# A nanobody against S-adenosylmethionine decarboxylase proenzyme

A glutamate juts from a helix at the centre of this site, ringed by hydrogen-bond donors from the nanobody. The target is S-adenosylmethionine decarboxylase proenzyme from Pseudomonadota. All structures and binding changes here are computational predictions, not experimental observations.

Target sequence: MTIPAIKNADTGTLAGSGMHILVDHYGSLYLTDVMHIEEALTRAAREAGATILSGKFHKFGGHGGVTGVLLLAESHISIHTWPENDYAAIDIFMCGTTQPDKAVAYLEKHLRPARVEITRVNRGLPEPVVPTV

Starting nanobody: EVQLQASGGGFVQPGGSLRLSCAASGSIGGIHLLGWFRQAPGKEREFVSAITLSLVDNSYYADSVKGRFTISRDNSKNTVYLQMNSLRAEDTATYYCAPYLFDLGDGAYDYWGQGTQVTVSS

Structure prediction before any mutation:
């Protein structure tokens, strides 16, 4: 596997870069269900090939929103729901040999949003290396 | 084909304590959450508590039992415990442990077993 020809690839300038996927769910079925959300994120991480290190999930009073995070060897998955807005914000950041799009697909299937917005950002890219510097 | 067996019920006076056990045998690799539920005669089953069976260490409680009940797990014995303190007459019910069966569509608890009777009476 080759990366773009950077003659001083000595820095591994593209090594370790990660895909950061921001997922907006509108109209999901389980916005107040902390146990379902924990299960869904846990399985999504495994579908993506990630290694779970720890996690924490919390259900608020009031509207019953949920916030949670899984700490992964490959970075993290997090969620925050606003039942009052019929909305969930999902953050999937994974590096290495993972397949984060499998987590995206898994969560869409099992949280059942009516509409999804997805933004993808590459993170951890080093600055370009100029040969004379 | 997981097998779950709840035990540890009994008769206790108000303010007393009991510890329930849920022993799991067979294939448990697909179970991420194990829950306790209870059902009093003539009432619907209600959620009591749940615990994660993975490296993610989370526990959940119904409002009616928070501060009085503690769920825990002994990884070496594949057993989950429910410590019930400050028991009240309203806690009288048959208690069941059940896995969260995510593969059955919407991720529902679907196995109930025999249960164990808890009776709190003065």
């Amino acid at each position: 596997m080759t990366i773009p020809a950077i003659k001083n690839a000595d820095t591994g300038t593209l090594a370790g870069s990660g895909m950061h996927i921001l997922v907006d769910h509108y109209g999901s079925l389980y916005l107040t269900d902390v146990m379902h959300i924990e299960e869904a994120l846990t399985r999504a991480a495994r579908e993506a090939g990630a290694t779970i290190l720890s996690g924490k999930f919390h259900k608020f009073g009031g509207h019953g929103g949920v916030t949670g995070v899984l700490l992964l060897a490959e970075s993290h998955i997090s969620i925050h729901t606003w039942p009052e807005n019929d909305y969930a914000a999902i953050d999937i950041f994974m590096c290495g040999t993972t397949q984060p799009d499998k987590a995206v697909a898994y969560l869409e299937k099992h949280l059942r949003p009516a509409r999804v917005e997805i933004t993808r950002v590459n993170r951890g890219l080093p600055e370009p290396v100029v040969p004379t510097v | 084909e997981v097998q779950l067996q709840a035990s540890g019920g009994g008769f206790v006076q108000p303010g007393g304590s009991l510890r329930l056990s849920c022993a799991a045998s067979g294939s448990i690799g697909g179970i991420h959450l194990l829950g306790w539920f209870r059902q009093a005669p003539g009432k619907e089953r209600e959620f009591v508590s749940a615990i994660t069976l993975s490296l993610v260490d989370n526990s959940y409680y119904a409002d009616s039992v928070k501060g009085r009940f503690t769920i825990s797990r002994d990884n070496s014995k594949n057993t989950v415990y429910l410590q019930m303190n400050s028991l009240r007459a309203e806690d009288t019910a048959t208690y069941y442990c059940a896995p969260y069966l995510f593969d059955l569509g919407d991720g529902a608890y679907d196995y109930w077993g025999q249960g164990t009777q808890v009776t709190v009476s003065s």

Numbering runs sequentially along each chain rather than by an antibody scheme. The glutamate is target E38, which hydrogen bonds to binder T52 and N58 in CDR2 and Y60 in the framework. Binder L33, F47 and Y60 gather around target M35, while F102 in CDR3 lies against target residues that include H36, R43 and H110. Each variant is compared with the parent, the best design so far.

## CDR1 and CDR2 along the E38 helix

H32F, in CDR1, is expected to be a weaker binder. The parent's histidine rests against target E39 and T42, but the phenylalanine cannot be placed reliably. A ring with no polar atoms may suit this acidic stretch less well.

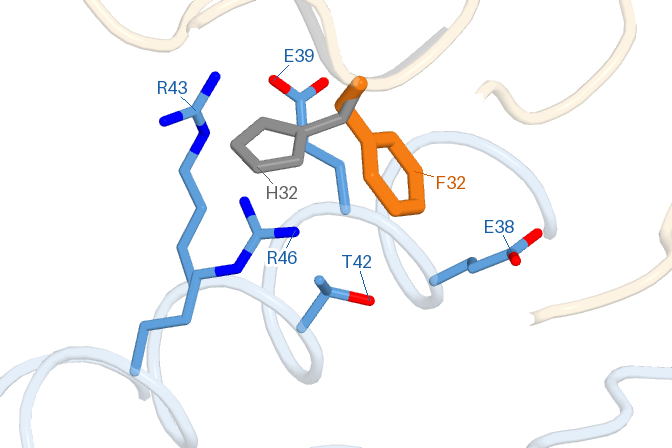
H32F near target E38, E39, T42 and R43, with the old side chain gray, the new one orange and target residues blue. Only one of the repeated predictions is pictured each time, with dashes for its possible hydrogen bonds; the text follows the consensus of the predictions, so the two can differ.

With N58R, in CDR2, predicted affinity falls. The asparagine lies against target E38 and hydrogen bonds to it, whereas the arginine's position is uncertain. Opposite charge alone appears not to replace a short, well-placed donor.

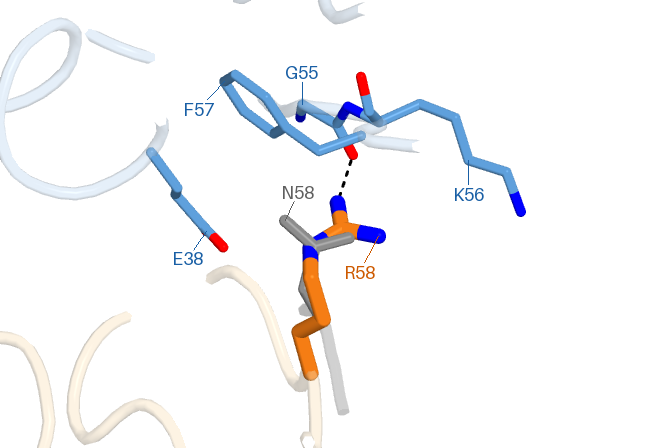
N58R beside target E38, G55, K56 and F57.

L33P, in CDR1, leaves predicted affinity about the same. Leucine touches target M35, and proline touches both M35 and E39. Nearby, binder A50 meets M35 as F47 leaves it, and binder N58 gains a hydrogen bond to the backbone of target G55 while the backbone of binder G30 loses one to target R43. These and other shifts may cancel out, and the starting design remains the parent.

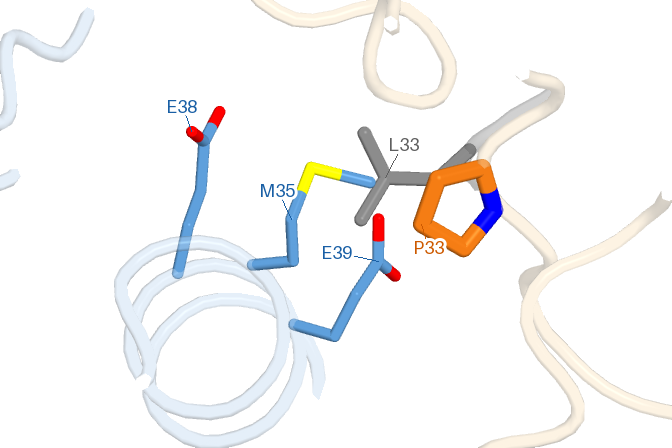
L33P with target M35, E38 and E39.

## CDR3 near H36 and E39

With Y100H, in CDR3, predicted affinity rises. The tyrosine only grazes target H36 and E39, while the histidine hydrogen bonds to E39. Over in CDR2, binder V56 also gains contact with target E38 and F57. The smaller polar ring plausibly fits better beside the carboxylate. This variant becomes the parent.

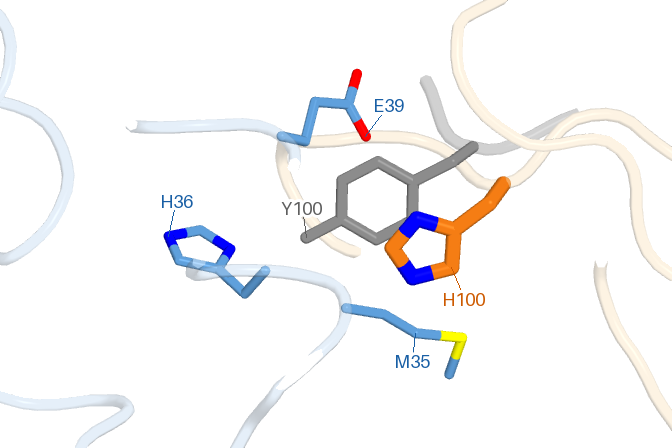
Y100H with target M35, H36 and E39.

H100F is expected to be a much weaker binder than this new parent. Phenylalanine cannot make histidine's side-chain hydrogen bond to target E39, and its modelled placement is unreliable. Aromatic character alone does not seem to be enough here.

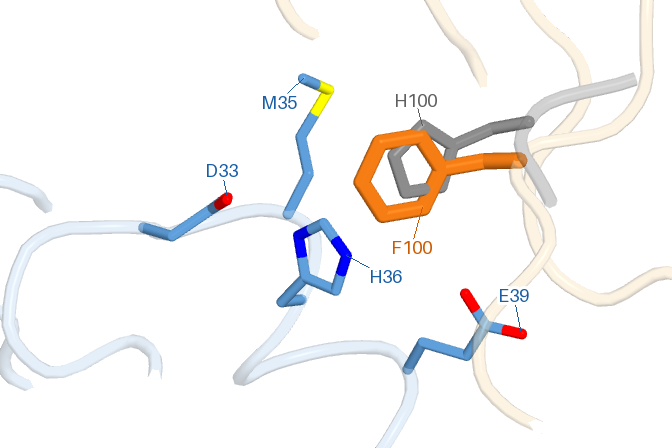
H100F near target D33, M35, H36 and E39.

For H100I, predicted affinity falls steeply. Isoleucine likewise has no side-chain donor for target E39 and no dependable position in the model. Taken together, tyrosine, phenylalanine and isoleucine suggest a preference for a compact polar ring, and the binder keeps H100.

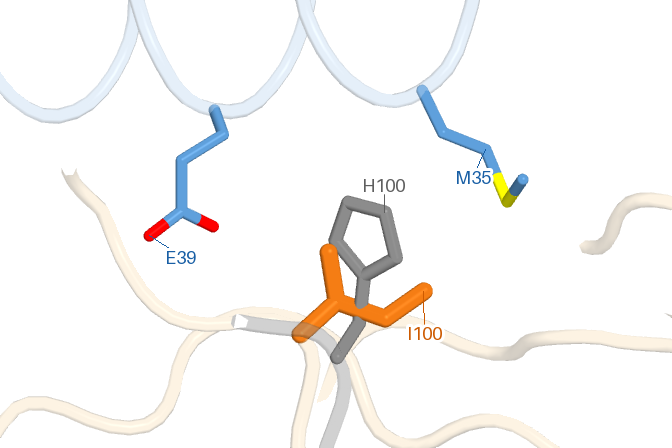
H100I beside target M35 and E39.

F102R, further along CDR3, lowers predicted affinity. Phenylalanine spreads across target H36, E39, A40, R43, Y106 and H110. Of these, arginine keeps only H36, and it forms a salt bridge with target D33. Meanwhile binder H32 gains packing against target E38 and binder V56 loses it. The salt bridge apparently does not repay the cost of a long, charged side chain at this position.

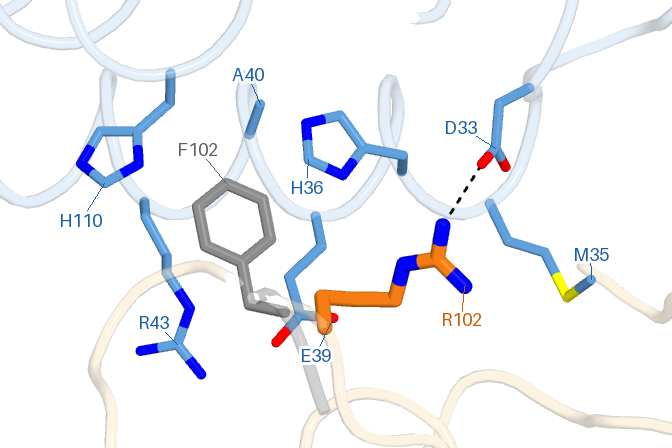
F102R among target D33, H36, E39, R43 and H110.

F102G is expected to bind about as well as the parent. Glycine gives up the ring's broad footprint and makes no lasting contact with the target, and binder G30 loses its backbone bond to target R43. However, binder H32 settles against target E38, and binder N58 touches target K56 and bonds to the backbone of F57. These gains may compensate, which would mean that the ring is less essential than its contacts suggest. The parent retains F102.

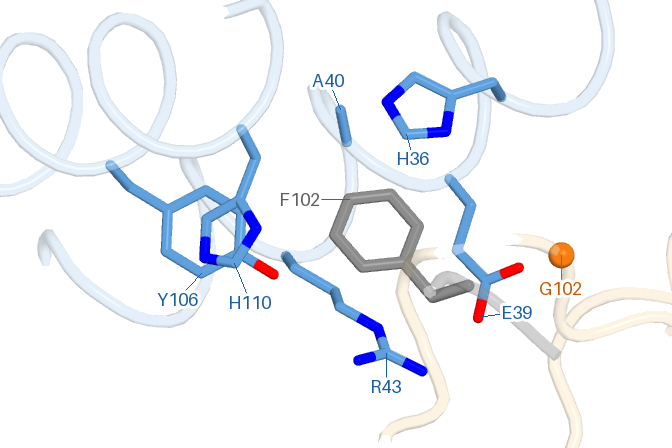
F102G with target H36, E39, A40, R43, Y106 and H110.

## Between E38 and the neighbouring strand

With H32R, predicted affinity falls sharply. In the current parent, this histidine hydrogen bonds to target E38 as well as lying against E39 and T42. Arginine could in principle pair with either glutamate, but the model finds no convincing placement for it. It may be too long for the space.

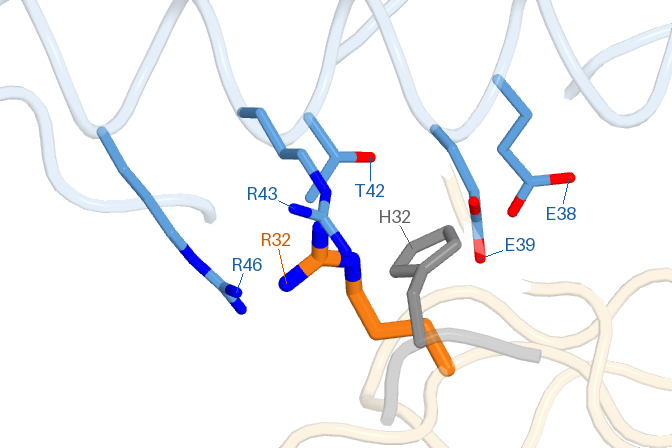
H32R near target E38, E39, T42, R43 and R46.

N58H is expected to be a far weaker binder. The asparagine's amide bonds to target E38, while the histidine's contacts cannot be assigned with confidence. Histidine and arginine can both donate hydrogen bonds, so their results at this position point to size or geometry as the likely limit.

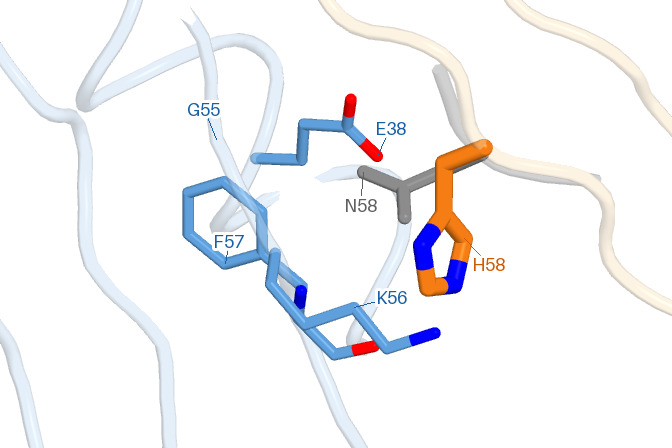
N58H beside target E38, G55, K56 and F57.

With V56L, in CDR2, predicted affinity rises sharply. Valine touches target E38, G55, F57 and L70, and leucine exchanges F57 for S54 while keeping the rest. Binder N58 gains a hydrogen bond to the backbone of target G55, although binder G30 loses its bond to target R43 and binder F102 leaves target Y106. The longer nonpolar side chain may fill the space between helix and strand more snugly, but the contacts alone do not explain so large a gain. V56L joins Y100H in the parent.

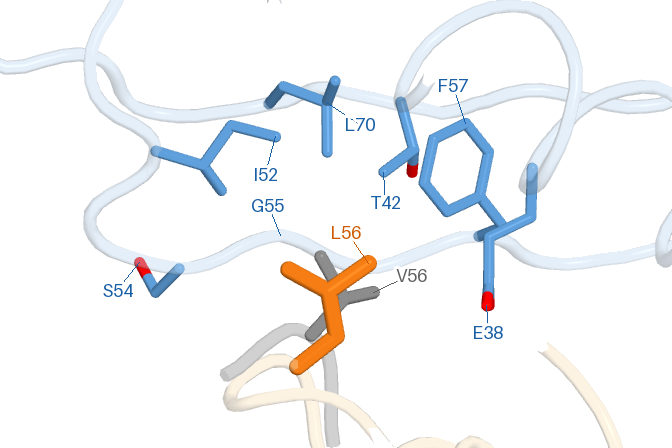
V56L among target E38, S54, G55, F57 and L70.

## The helix face around E38 and E39

H32N is expected to be a much weaker binder. Asparagine preserves histidine's contacts with target E39 and T42 but lacks the hydrogen bond to E38. Polarity alone seems insufficient, perhaps because the shorter side chain cannot bring its donor to the carboxylate.

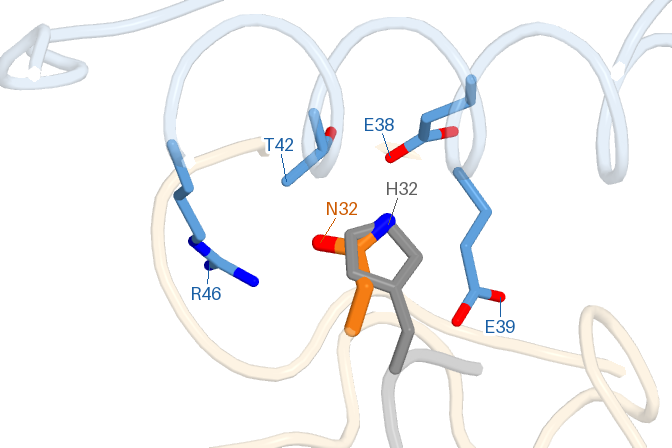
H32N with target E38, E39, T42 and R46.

H32F, now made in the parent carrying Y100H+V56L, brings a large fall in predicted affinity. This time the ring has a defined position against target E38, E39 and T42, but it cannot reproduce histidine's hydrogen bond to E38. As with asparagine, packing survives while the bond disappears, which suggests that the bond is what matters.

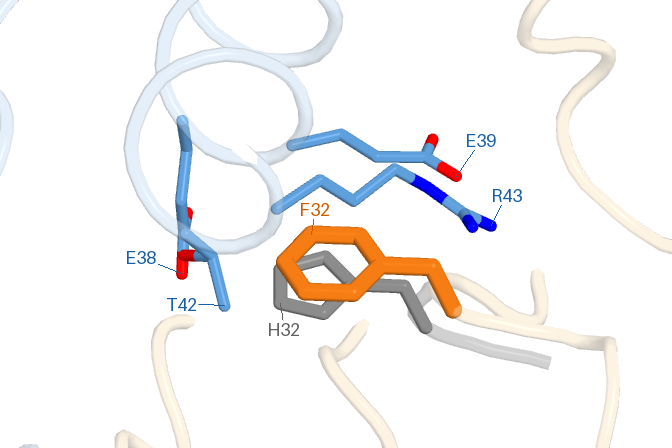
H32F beside target E38, E39, T42 and R43.

For T52R, in CDR2, predicted affinity falls a long way. Threonine's hydroxyl bonds to target E38, whereas the arginine has no trustworthy placement. Crowding among the side chains around that glutamate is a plausible cause.

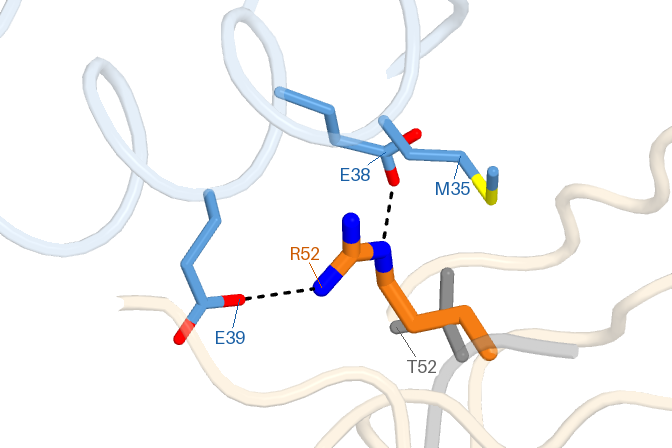
T52R near target M35, E38 and E39.

F102L is expected to be a weaker binder. Leucine keeps the ring's contacts with target H36, E39, A40 and H110, loses R43, and adds a backbone hydrogen bond to E39. Binder H100 leaves target M35 to touch H36 and bond to E39, and binder G30 regains its bond to target R43. Given these gains, the contacts do not readily explain the decline. The parent is unchanged.

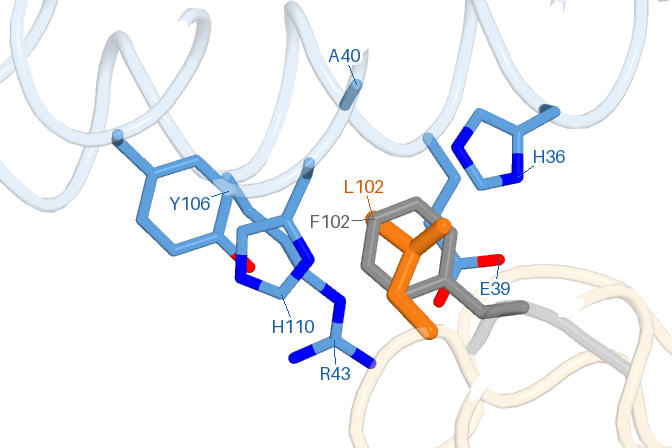
F102L among target H36, E39, A40, R43 and H110.

## The whole interface

The best design is Y100H+V56L, which is expected to be a much stronger binder than the starting nanobody.

Final sequence: EVQLQASGGGFVQPGGSLRLSCAASGSIGGIHLLGWFRQAPGKEREFVSAITLSLLDNSYYADSVKGRFTISRDNSKNTVYLQMNSLRAEDTATYYCAPHLFDLGDGAYDYWGQGTQVTVSS

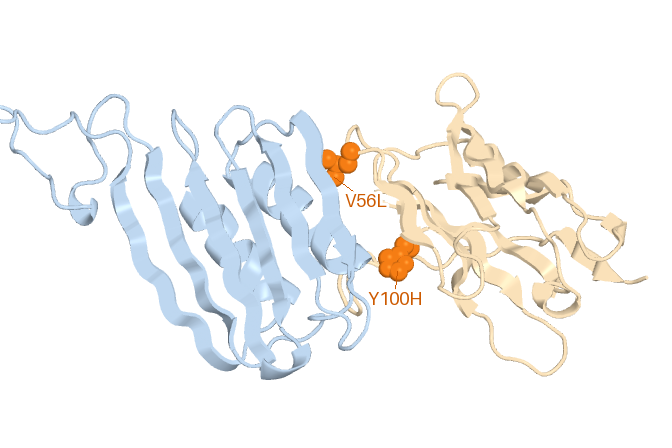
The final complex, with the target pale blue, the binder pale orange and the side chains changed by Y100H+V56L as orange spheres.

The final interface is modelled with moderate confidence, so individual contacts deserve caution. Binder H100 now rests on target M35 without its earlier bond to E39, so that bond may not be the whole reason histidine is preferred. Binder D103, which starts in a salt bridge with target R43, ends up hydrogen bonded to target H110.

The predictions favor compact, precisely placed hydrogen-bond donors around target E38: histidine at binder position 32, threonine at 52 and asparagine at 58. Binder Y60 joins them, although it is never varied. They also favor leucine over valine at 56, against target S54, G55 and L70, and histidine at 100, near target M35 and E39. Nonpolar binder residues cover M35, with leucine and proline about equal at 33. At 102, phenylalanine is preferred to leucine or arginine, though glycine is tolerated in the one parent where it is tried.

The predictions disfavor replacing either binder histidine with a nonpolar residue, shortening 32 to asparagine, or enlarging 52 or 58. They also argue against adding arginine simply because the helix carries glutamates: at binder positions 32, 52, 58 and 102, it lowers predicted affinity every time.